User: An arginine on one of the target's strands meets two residues of a nanobody's CDR3 loop. The target is a STAS/SEC14 domain-containing protein from Alphaproteobacteria, possibly just one domain of it.

Target sequence: MPLHWIIDSRTRLVAVTAEGDFTRTDLEAYLRAVDGGGAVAWRKLFDARHGRPAMGQDDMLAVSVLFRGYHQRGPVGALALVVTDAQAERVSRALGVLASADRSMRIFDDLDKARRWIESVPA

Starting nanobody: QVKLEESGGGSVQTGGSLRLTCAASGRTSYILLTGWFRQAPGKEREFVSGISRSGSFIGYADSVKGRFTISRDNAKNTVDLQMNSLKPEDTAIYYCAATNIFTRKLPIEIFDYWGQGTQVTVSS

Folding the sequences together gives this model.
């Protein structure tokens, strides 16, 4: 519910928007949808500016294990992540912890710049 | 904007040690990777070492593995390069660089912010 996603096979892009508090369970549902749609290797555009993670340290660790599992199964596509200035420090630190494989990730404060970048990354 | 300022360069004899510090200021919350590059006279700028914002990912060039150690202090917004067992081949200008892109390969092309450089000279 707080995460809305579109899996677009024409462009091989997963677009995600967060609105409100989202939990570990919400992220797990998103990851299952991406996996079930065959889009794990696709480019991702994640707009988190209006979202708020309702996750503690144990939840973040559990999510990192899930991401590691996907990386072990094959390539995981590039990520463009859009955040506010207030979110930037926490997100930048979390991305470093969650990144366990060769994957391009970039953080932005502007959705249009993020979209331009992720669309320039090979599908 | 991000500003990077290197310090700690200087002259040492072969086998000596130096510690370089890169201090970051400005909009640093968006930096995902910080790295050290070096340029010897007449050569291209080359990768030395890099570190992610959390410190969980660290990379080294093969030529410096086991001799150099990269670390970060998030409270001070600094990234240090401890250089031990220095050789004349390590003589170069050392540059700090930063990016809001994460990759494990650390190609020079992803780094958008650069310091002015600090000279390291290793004499025989």
């Amino acid at each position: 519910m707080p995460l809305h996603w579109i899996i677009d096979s024409r462009t091989r892009l997963v677009a995600v928007t967060a609105e409100g508090d989202f939990t570990r369970t919400d992220l797990e549902a998103y990851l299952r949808a991406v996996d079930g749609g065959g889009a794990v290797a696709w480019r991702k555009l994640f707009d988190a500016r209006h979202g708020r993670p309702a996750m503690g340290q144990d939840d973040m660790l559990a999510v990192s294990v899930l991401f590691r599992g996907y990386h072990q199964r094959g390539p995981v596509g590039a990520l463009a992540l859009v955040v506010t200035d207030a979110q930037a420090e926490r997100v930048s630190r979390a991305l470093g912890v969650l990144a366990s494989a060769d994957r391009s990730m970039r953080i932005f404060d502007d959705l249009d710049k993020a979209r331009r970048w992720i669309e320039s990354v090979p599908a | 904007q991000v500003k990077l300022e290197e310090s700690g360069g200087g002259s040492v004899q072969t086998g000596g040690s130096l510690r370089l510090t890169c201090a970051a200021s400005g909009r640093t919350s968006y930096i995902l990777l910080t790295g050290w590059f070096r340029q010897a006279p007449g050569k291209e700028r080359e990768f030395v070492s890099g570190i992610s914002r959390s410190g969980s990912f660290i990379g080294y060039a093969d030529s410096v593995k086991g001799r150099f150690t990269i670390s970060r202090d998030n409270a001070k917004n600094t990234v240090d390069l401890q250089m031990n067992s220095l050789k004349p081949e390590d003589t170069a200008i050392y540059y700090c660089a930063a990016t809001n892109i994460f990759t494990r390969k650390l190609p020079i092309e992803i780094f958008d912010y650069w310091g002015q450089g600090t000279q390291v000279t290793v004499s025989s």

How should I read the swaps made to this binder?

Model: Every structure and every effect on binding comes from computation, with no experiment behind it. Each round is compared with the working design, the best so far. Numbering runs sequentially along each chain rather than following an antibody scheme.

User: The binder's Arg27, in CDR1, forms salt bridges with target Asp85 and Asp109. Does Arg27Val compromise binding?

Model: Yes, predicted binding suffers, and the model cannot place the variant reliably. Valine is short and uncharged, so it probably leaves both aspartates without their partner.

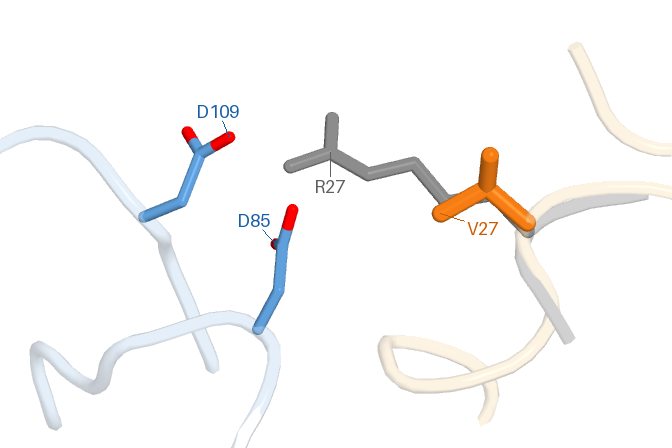
Arg27Val overlaid on the earlier pose near target Asp85 and Asp109, with the old side chain gray, the new one orange and target residues blue. The close-ups each come from a single predicted structure, whose polar contacts are dashed; the text goes by what most predictions agree on, which may be fewer bonds.

User: Ser54, in the binder's CDR2, grazes target Arg93, Gly96 and Val97. Would Ser54Arg be worth keeping?

Model: No, modelled binding declines, and no dependable pose emerges. A positive charge beside target Arg93 may be repelled.

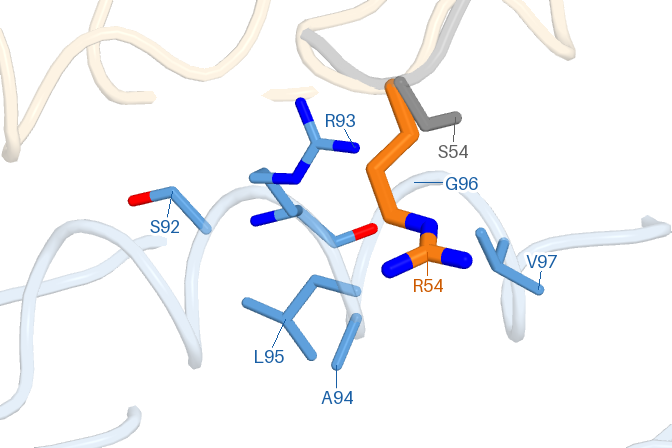
Ser54Arg overlaid on the earlier pose near target Arg93, Gly96 and Val97.

User: Binder Ser56 hydrogen-bonds to the backbone of target Gly96. Is binding lower or higher after Ser56Phe?

Model: Neither; the prediction is essentially the same. Phenylalanine loses the bond and only brushes Gly96, suggesting that this contact contributes little. Serine stays.

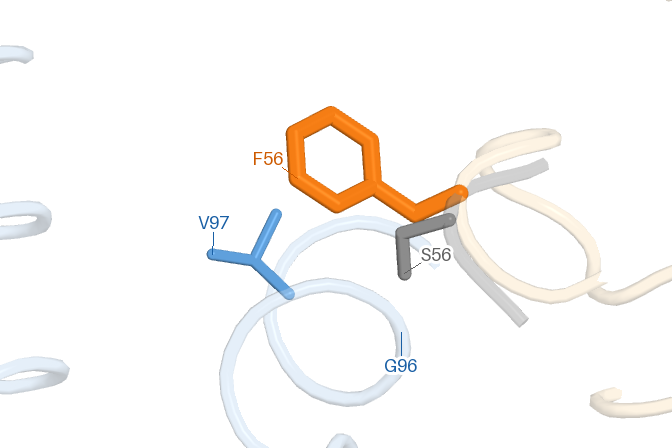
Ser56Phe beside target Gly96 and Val97.

User: In CDR3, binder Asn100 packs against target Arg106 and hydrogen-bonds to it and to the backbone of Ile107. Does Asn100Tyr weaken binding?

Model: Yes, it is expected to, and the binder's placement becomes uncertain. The two backbones pair here, which may leave too little room for a ring.

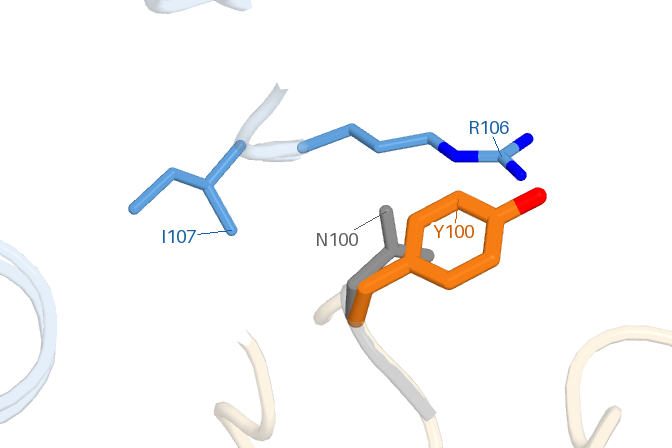
Asn100Tyr overlaid on the earlier pose near target Arg106 and Ile107.

User: Binder Tyr30 lies against target Val83, Asp85, Ala88, Ile107, Phe108 and Asp109, and hydrogen-bonds to Asp85. Arg27 bridges the two aspartates. Is Arg27Asn + Tyr30Trp worth adopting?

Model: No, computed binding falls, with no trustworthy pose. Losing the arginine's charge could explain it, as with valine, but this round cannot separate the two swaps.

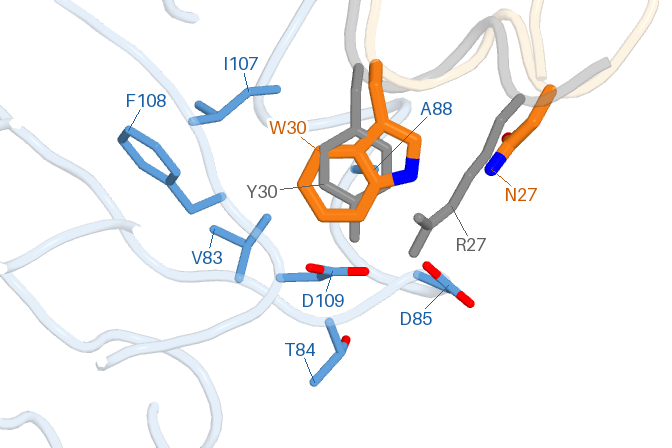
Arg27Asn + Tyr30Trp among target Val83, Asp85, Ile107, Phe108 and Asp109.

User: With Tyr30Met alone, replacing that same well-surrounded ring, is binding lower or higher?

Model: Lower in the prediction, and the arrangement is unresolved. Methionine is hydrophobic, but it lacks a flat face and a hydrogen-bond donor for target Asp85, either of which may matter.

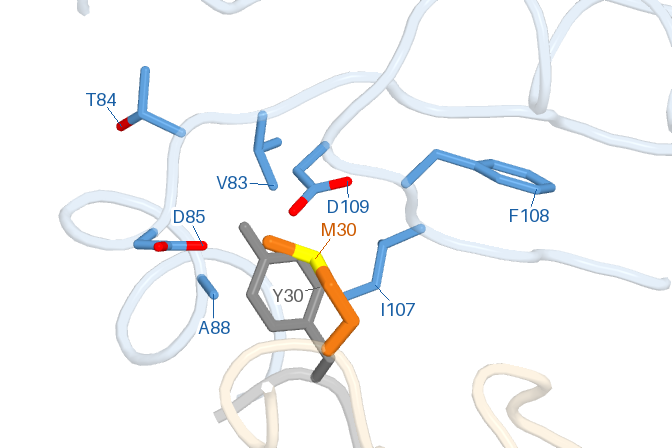
Tyr30Met among target Val83, Asp85, Ala88, Ile107 and Phe108.

User: Binder Ser29 rests on target Ala88 and Glu89, with a backbone hydrogen bond to Ser92. Does Ser29Leu hurt binding?

Model: Yes, according to the model, which finds no convincing pose. Leucine may be too bulky this close to the target's helix.

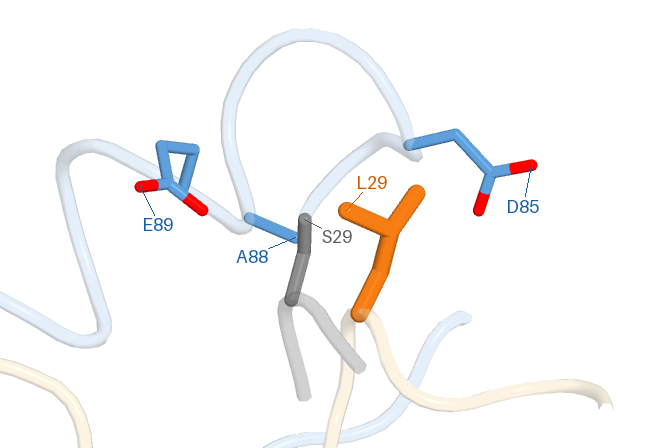
Ser29Leu beside target Asp85, Ala88 and Glu89.

User: Back at binder Ser54, with its light touch on target Arg93, Gly96 and Val97, would Ser54Trp be worth keeping?

Model: Yes, predicted binding improves greatly, and this becomes the working design. Tryptophan packs against target Ser92 and Arg93, plausibly covering the helix surface without adding a repelling charge. The gain comes despite three lost contacts: binder Leu32 with target Leu95, binder Arg53 with target Ser92, and binder Ser56 with target Gly96.

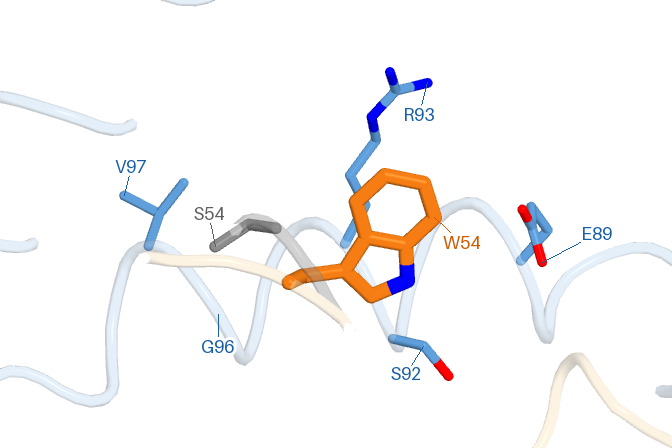
Ser54Trp beside target Glu89, Ser92, Arg93 and Gly96.

User: Binder Thr103, in CDR3, just skims target Asp102, Arg103 and Ser104. Is binding lower or higher after Thr103Tyr?

Model: Much lower, as modelled, with no reliable placement. The threonine's faint contacts do not explain so large a drop.

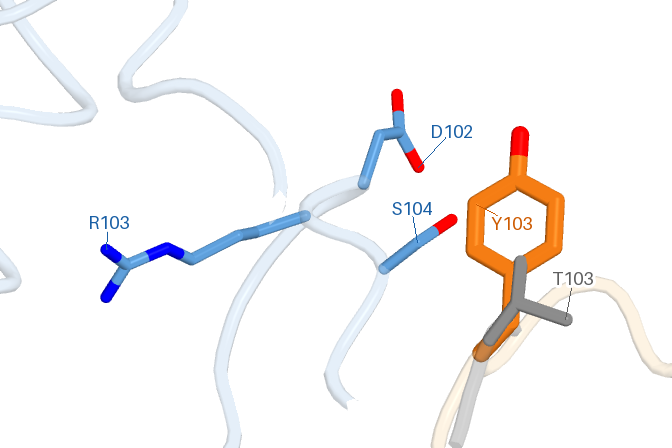
Thr103Tyr beside target Asp102, Arg103 and Ser104.

User: Binder Ile101 leans on target Arg106. Does Ile101Glu compromise binding?

Model: No, it is a predicted improvement and joins the working design. Glutamate still packs against Arg106, adds a salt bridge to it and reaches target Trp117. Pairing the arginine's charge probably offers more than a hydrophobic contact alone.

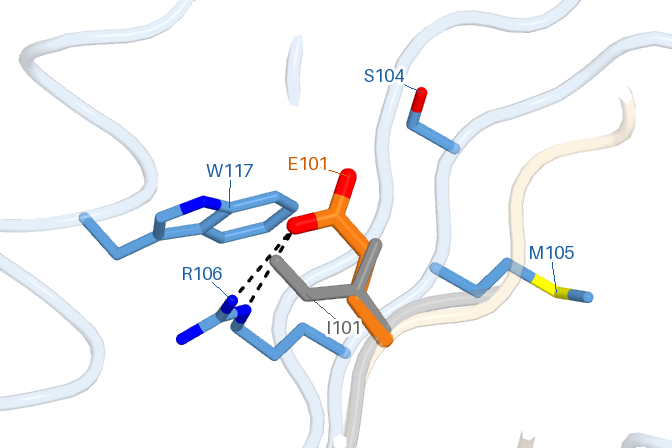
Ile101Glu beside target Arg106 and Trp117.

User: Binder Thr99 has only a glancing contact with target Arg106, while Tyr30 sits among target Val83, Asp85, Ile107 and their neighbours. Would Tyr30Met + Thr99Asp be worth adopting?

Model: No, computed binding drops sharply and the pose is in doubt. Tyr30Met was already unfavorable alone and may be responsible again, but the aspartate's own effect is unknown.

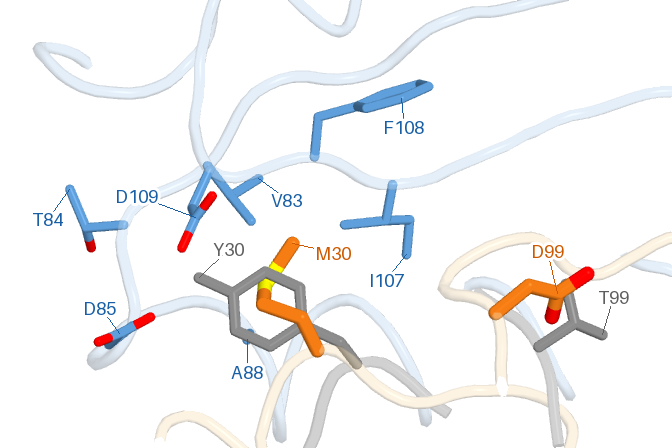
Tyr30Met + Thr99Asp, with target Val83, Asp85, Ile107 and Phe108.

User: In the current working design, binder Thr103 brushes only target Ser104. Is binding lower or higher with Thr103Tyr here?

Model: Neither; it is predicted to be about equal, so threonine stays. Tyrosine packs against target Arg103 and Ser104. Binder Glu101 gains a hydrogen bond to that serine, while binder Tyr30 loses its packing on target Asp85. Glu101 may steady the loop enough to tolerate a swap that was costly before.

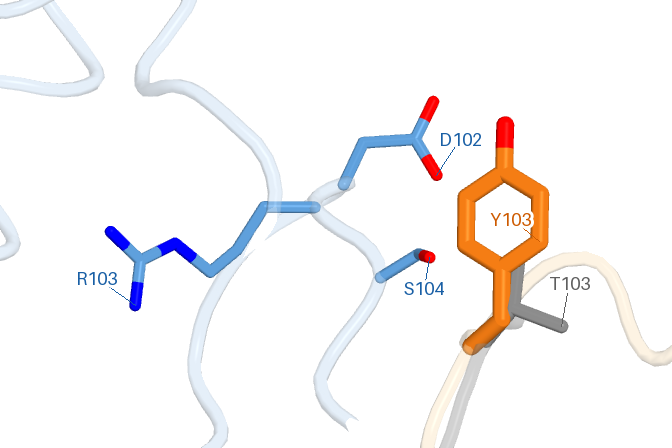
Thr103Tyr near target Asp102, Arg103 and Ser104.

User: Binder Trp54 now hydrogen-bonds to target Ser92 and packs against it and Arg93. Does Trp54Asn compromise binding?

Model: No, it matches the working design in the model, though tryptophan is retained. Asparagine hydrogen-bonds to the backbone of target Ser92 and Arg93 and packs against Ser92 and Leu95. Binder Leu32 and Arg53 regain their lost contacts, and Tyr30 bonds to the backbone of target Val83, while binder Ser29 loses its hold on the helix. Bulk therefore seems optional at position 54: an uncharged residue that engages the helix well can serve either way.

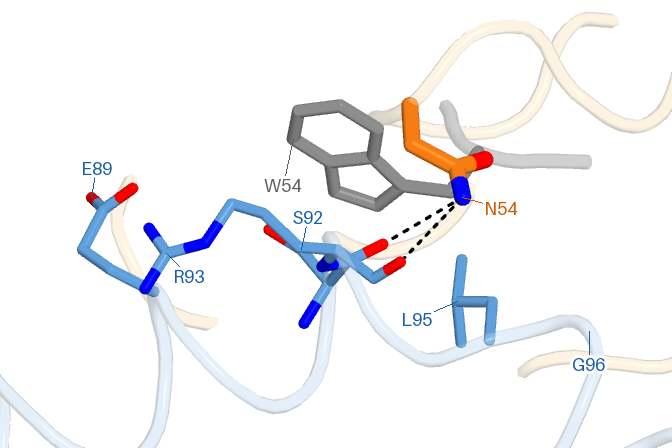
Trp54Asn beside target Ser92, Arg93 and Leu95.

User: Binder Asn100 still touches target Arg106 and the backbone of Ile107. Would Asn100Ser be worth keeping?

Model: Not especially; expected binding barely changes, so it is set aside. Serine keeps the hydrogen bonds to Ile107 and gives up the Arg106 contacts. Backbone pairing with a compact side chain appears sufficient.

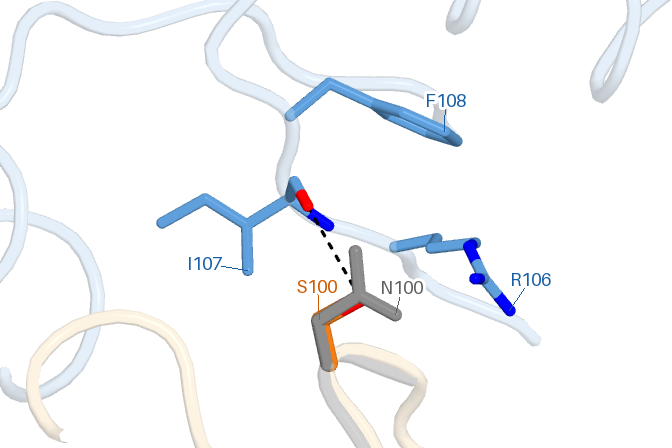
Asn100Ser beside target Arg106, Ile107 and Phe108.

User: Binder Tyr30 occupies the patch around target Asp85 and Phe108, and Asn100 contacts target Arg106 and Ile107. Is binding lower or higher after Tyr30Trp + Asn100Ser?

Model: Higher in the prediction, and both enter the working design. Tryptophan keeps the tyrosine's packing partners, adds target Thr84 and hydrogen-bonds to Asp85, though no longer to its backbone. Ser100 retains the backbone pairing with target Ile107. Because Asn100Ser alone was neutral, the larger ring probably drives the gain, although it may need the serine alongside. This also points to Arg27Asn as the likelier problem in the earlier pair.

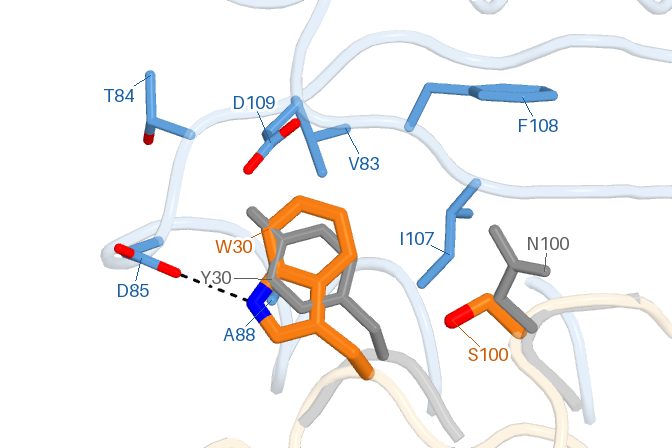
Tyr30Trp + Asn100Ser, with target Val83, Thr84, Asp85, Ile107 and Phe108.

User: The binder's Arg104 rests against target Asp102. Does Arg104His weaken binding?

Model: No, modelled binding is comparable, and arginine stays. Histidine packs against target Ala101 and Asp102 and makes a backbone hydrogen bond to the latter. The arginine had no salt bridge to lose, which may explain the tolerance.

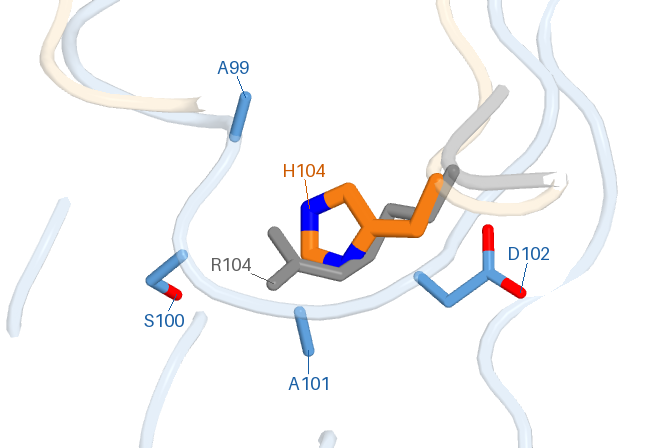
Arg104His beside target Ala101 and Asp102.

User: Binder Phe102 packs against target Ala99 and Met105 and pairs its backbone with that of Met105. Would Phe102Pro be worth adopting?

Model: No, predicted binding falls steeply, without a credible pose. Proline removes the aromatic ring, lacks a backbone NH and restricts the loop, so it probably disrupts both packing and pairing.

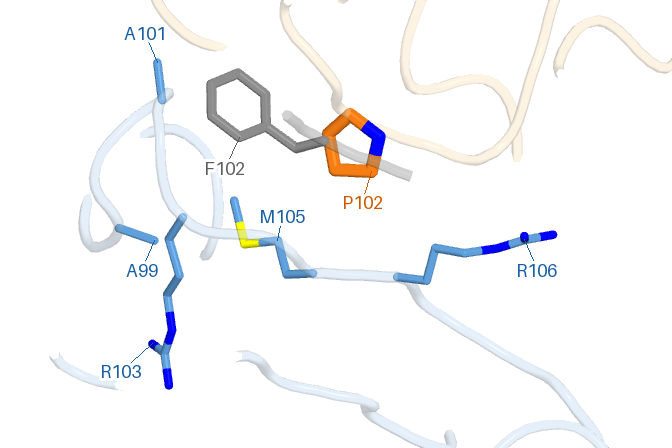
Phe102Pro beside target Ala99, Met105 and Arg106.

User: Where does that leave the design?

Model: The best overall carries Tyr30Trp + Ser54Trp + Asn100Ser + Ile101Glu. It is predicted to bind far better than the starting nanobody, and its interface is modelled with confidence.

Final sequence: QVKLEESGGGSVQTGGSLRLTCAASGRTSWILLTGWFRQAPGKEREFVSGISRWGSFIGYADSVKGRFTISRDNAKNTVDLQMNSLKPEDTAIYYCAATSEFTRKLPIEIFDYWGQGTQVTVSS

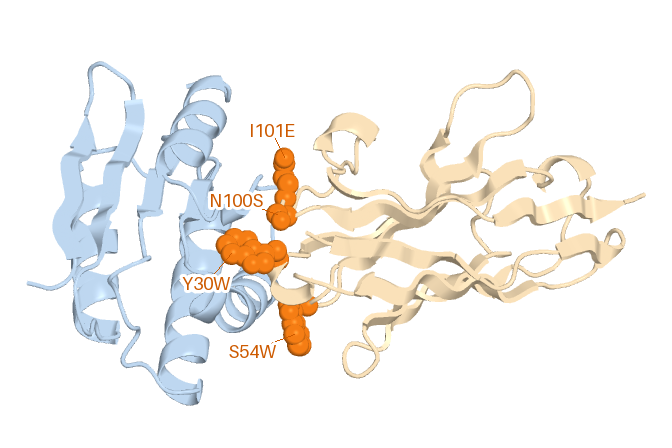
The whole final complex, with the target pale blue, the binder pale orange and side chains that differ from the start as orange spheres.

User: What does this target want from a binder?

Model: In CDR1, the predictions favor Arg27 against target Asp85 and Asp109, a small residue at 29, and a hydrogen-bonding aromatic at 30, with tryptophan doing best alongside Ser100. In CDR2, they favor tryptophan or asparagine at 54 against target Ser92 and Arg93, while binder Arg53 keeps a salt bridge to target Glu89.

In CDR3, they favor backbone pairing with target Met105 and Ile107, through binder Phe102 and a compact residue at 100. Target Arg106 suits acidic partners: binder Glu101 and Asp112 both form salt bridges with it in the final model.

Binder positions 56 and 104 look more forgiving, and tolerance at 103 seems to depend on its neighbour. The predictions argue against removing the charge at 27, and against leucine at 29, methionine at 30, arginine at 54, tyrosine at 100 and proline at 102.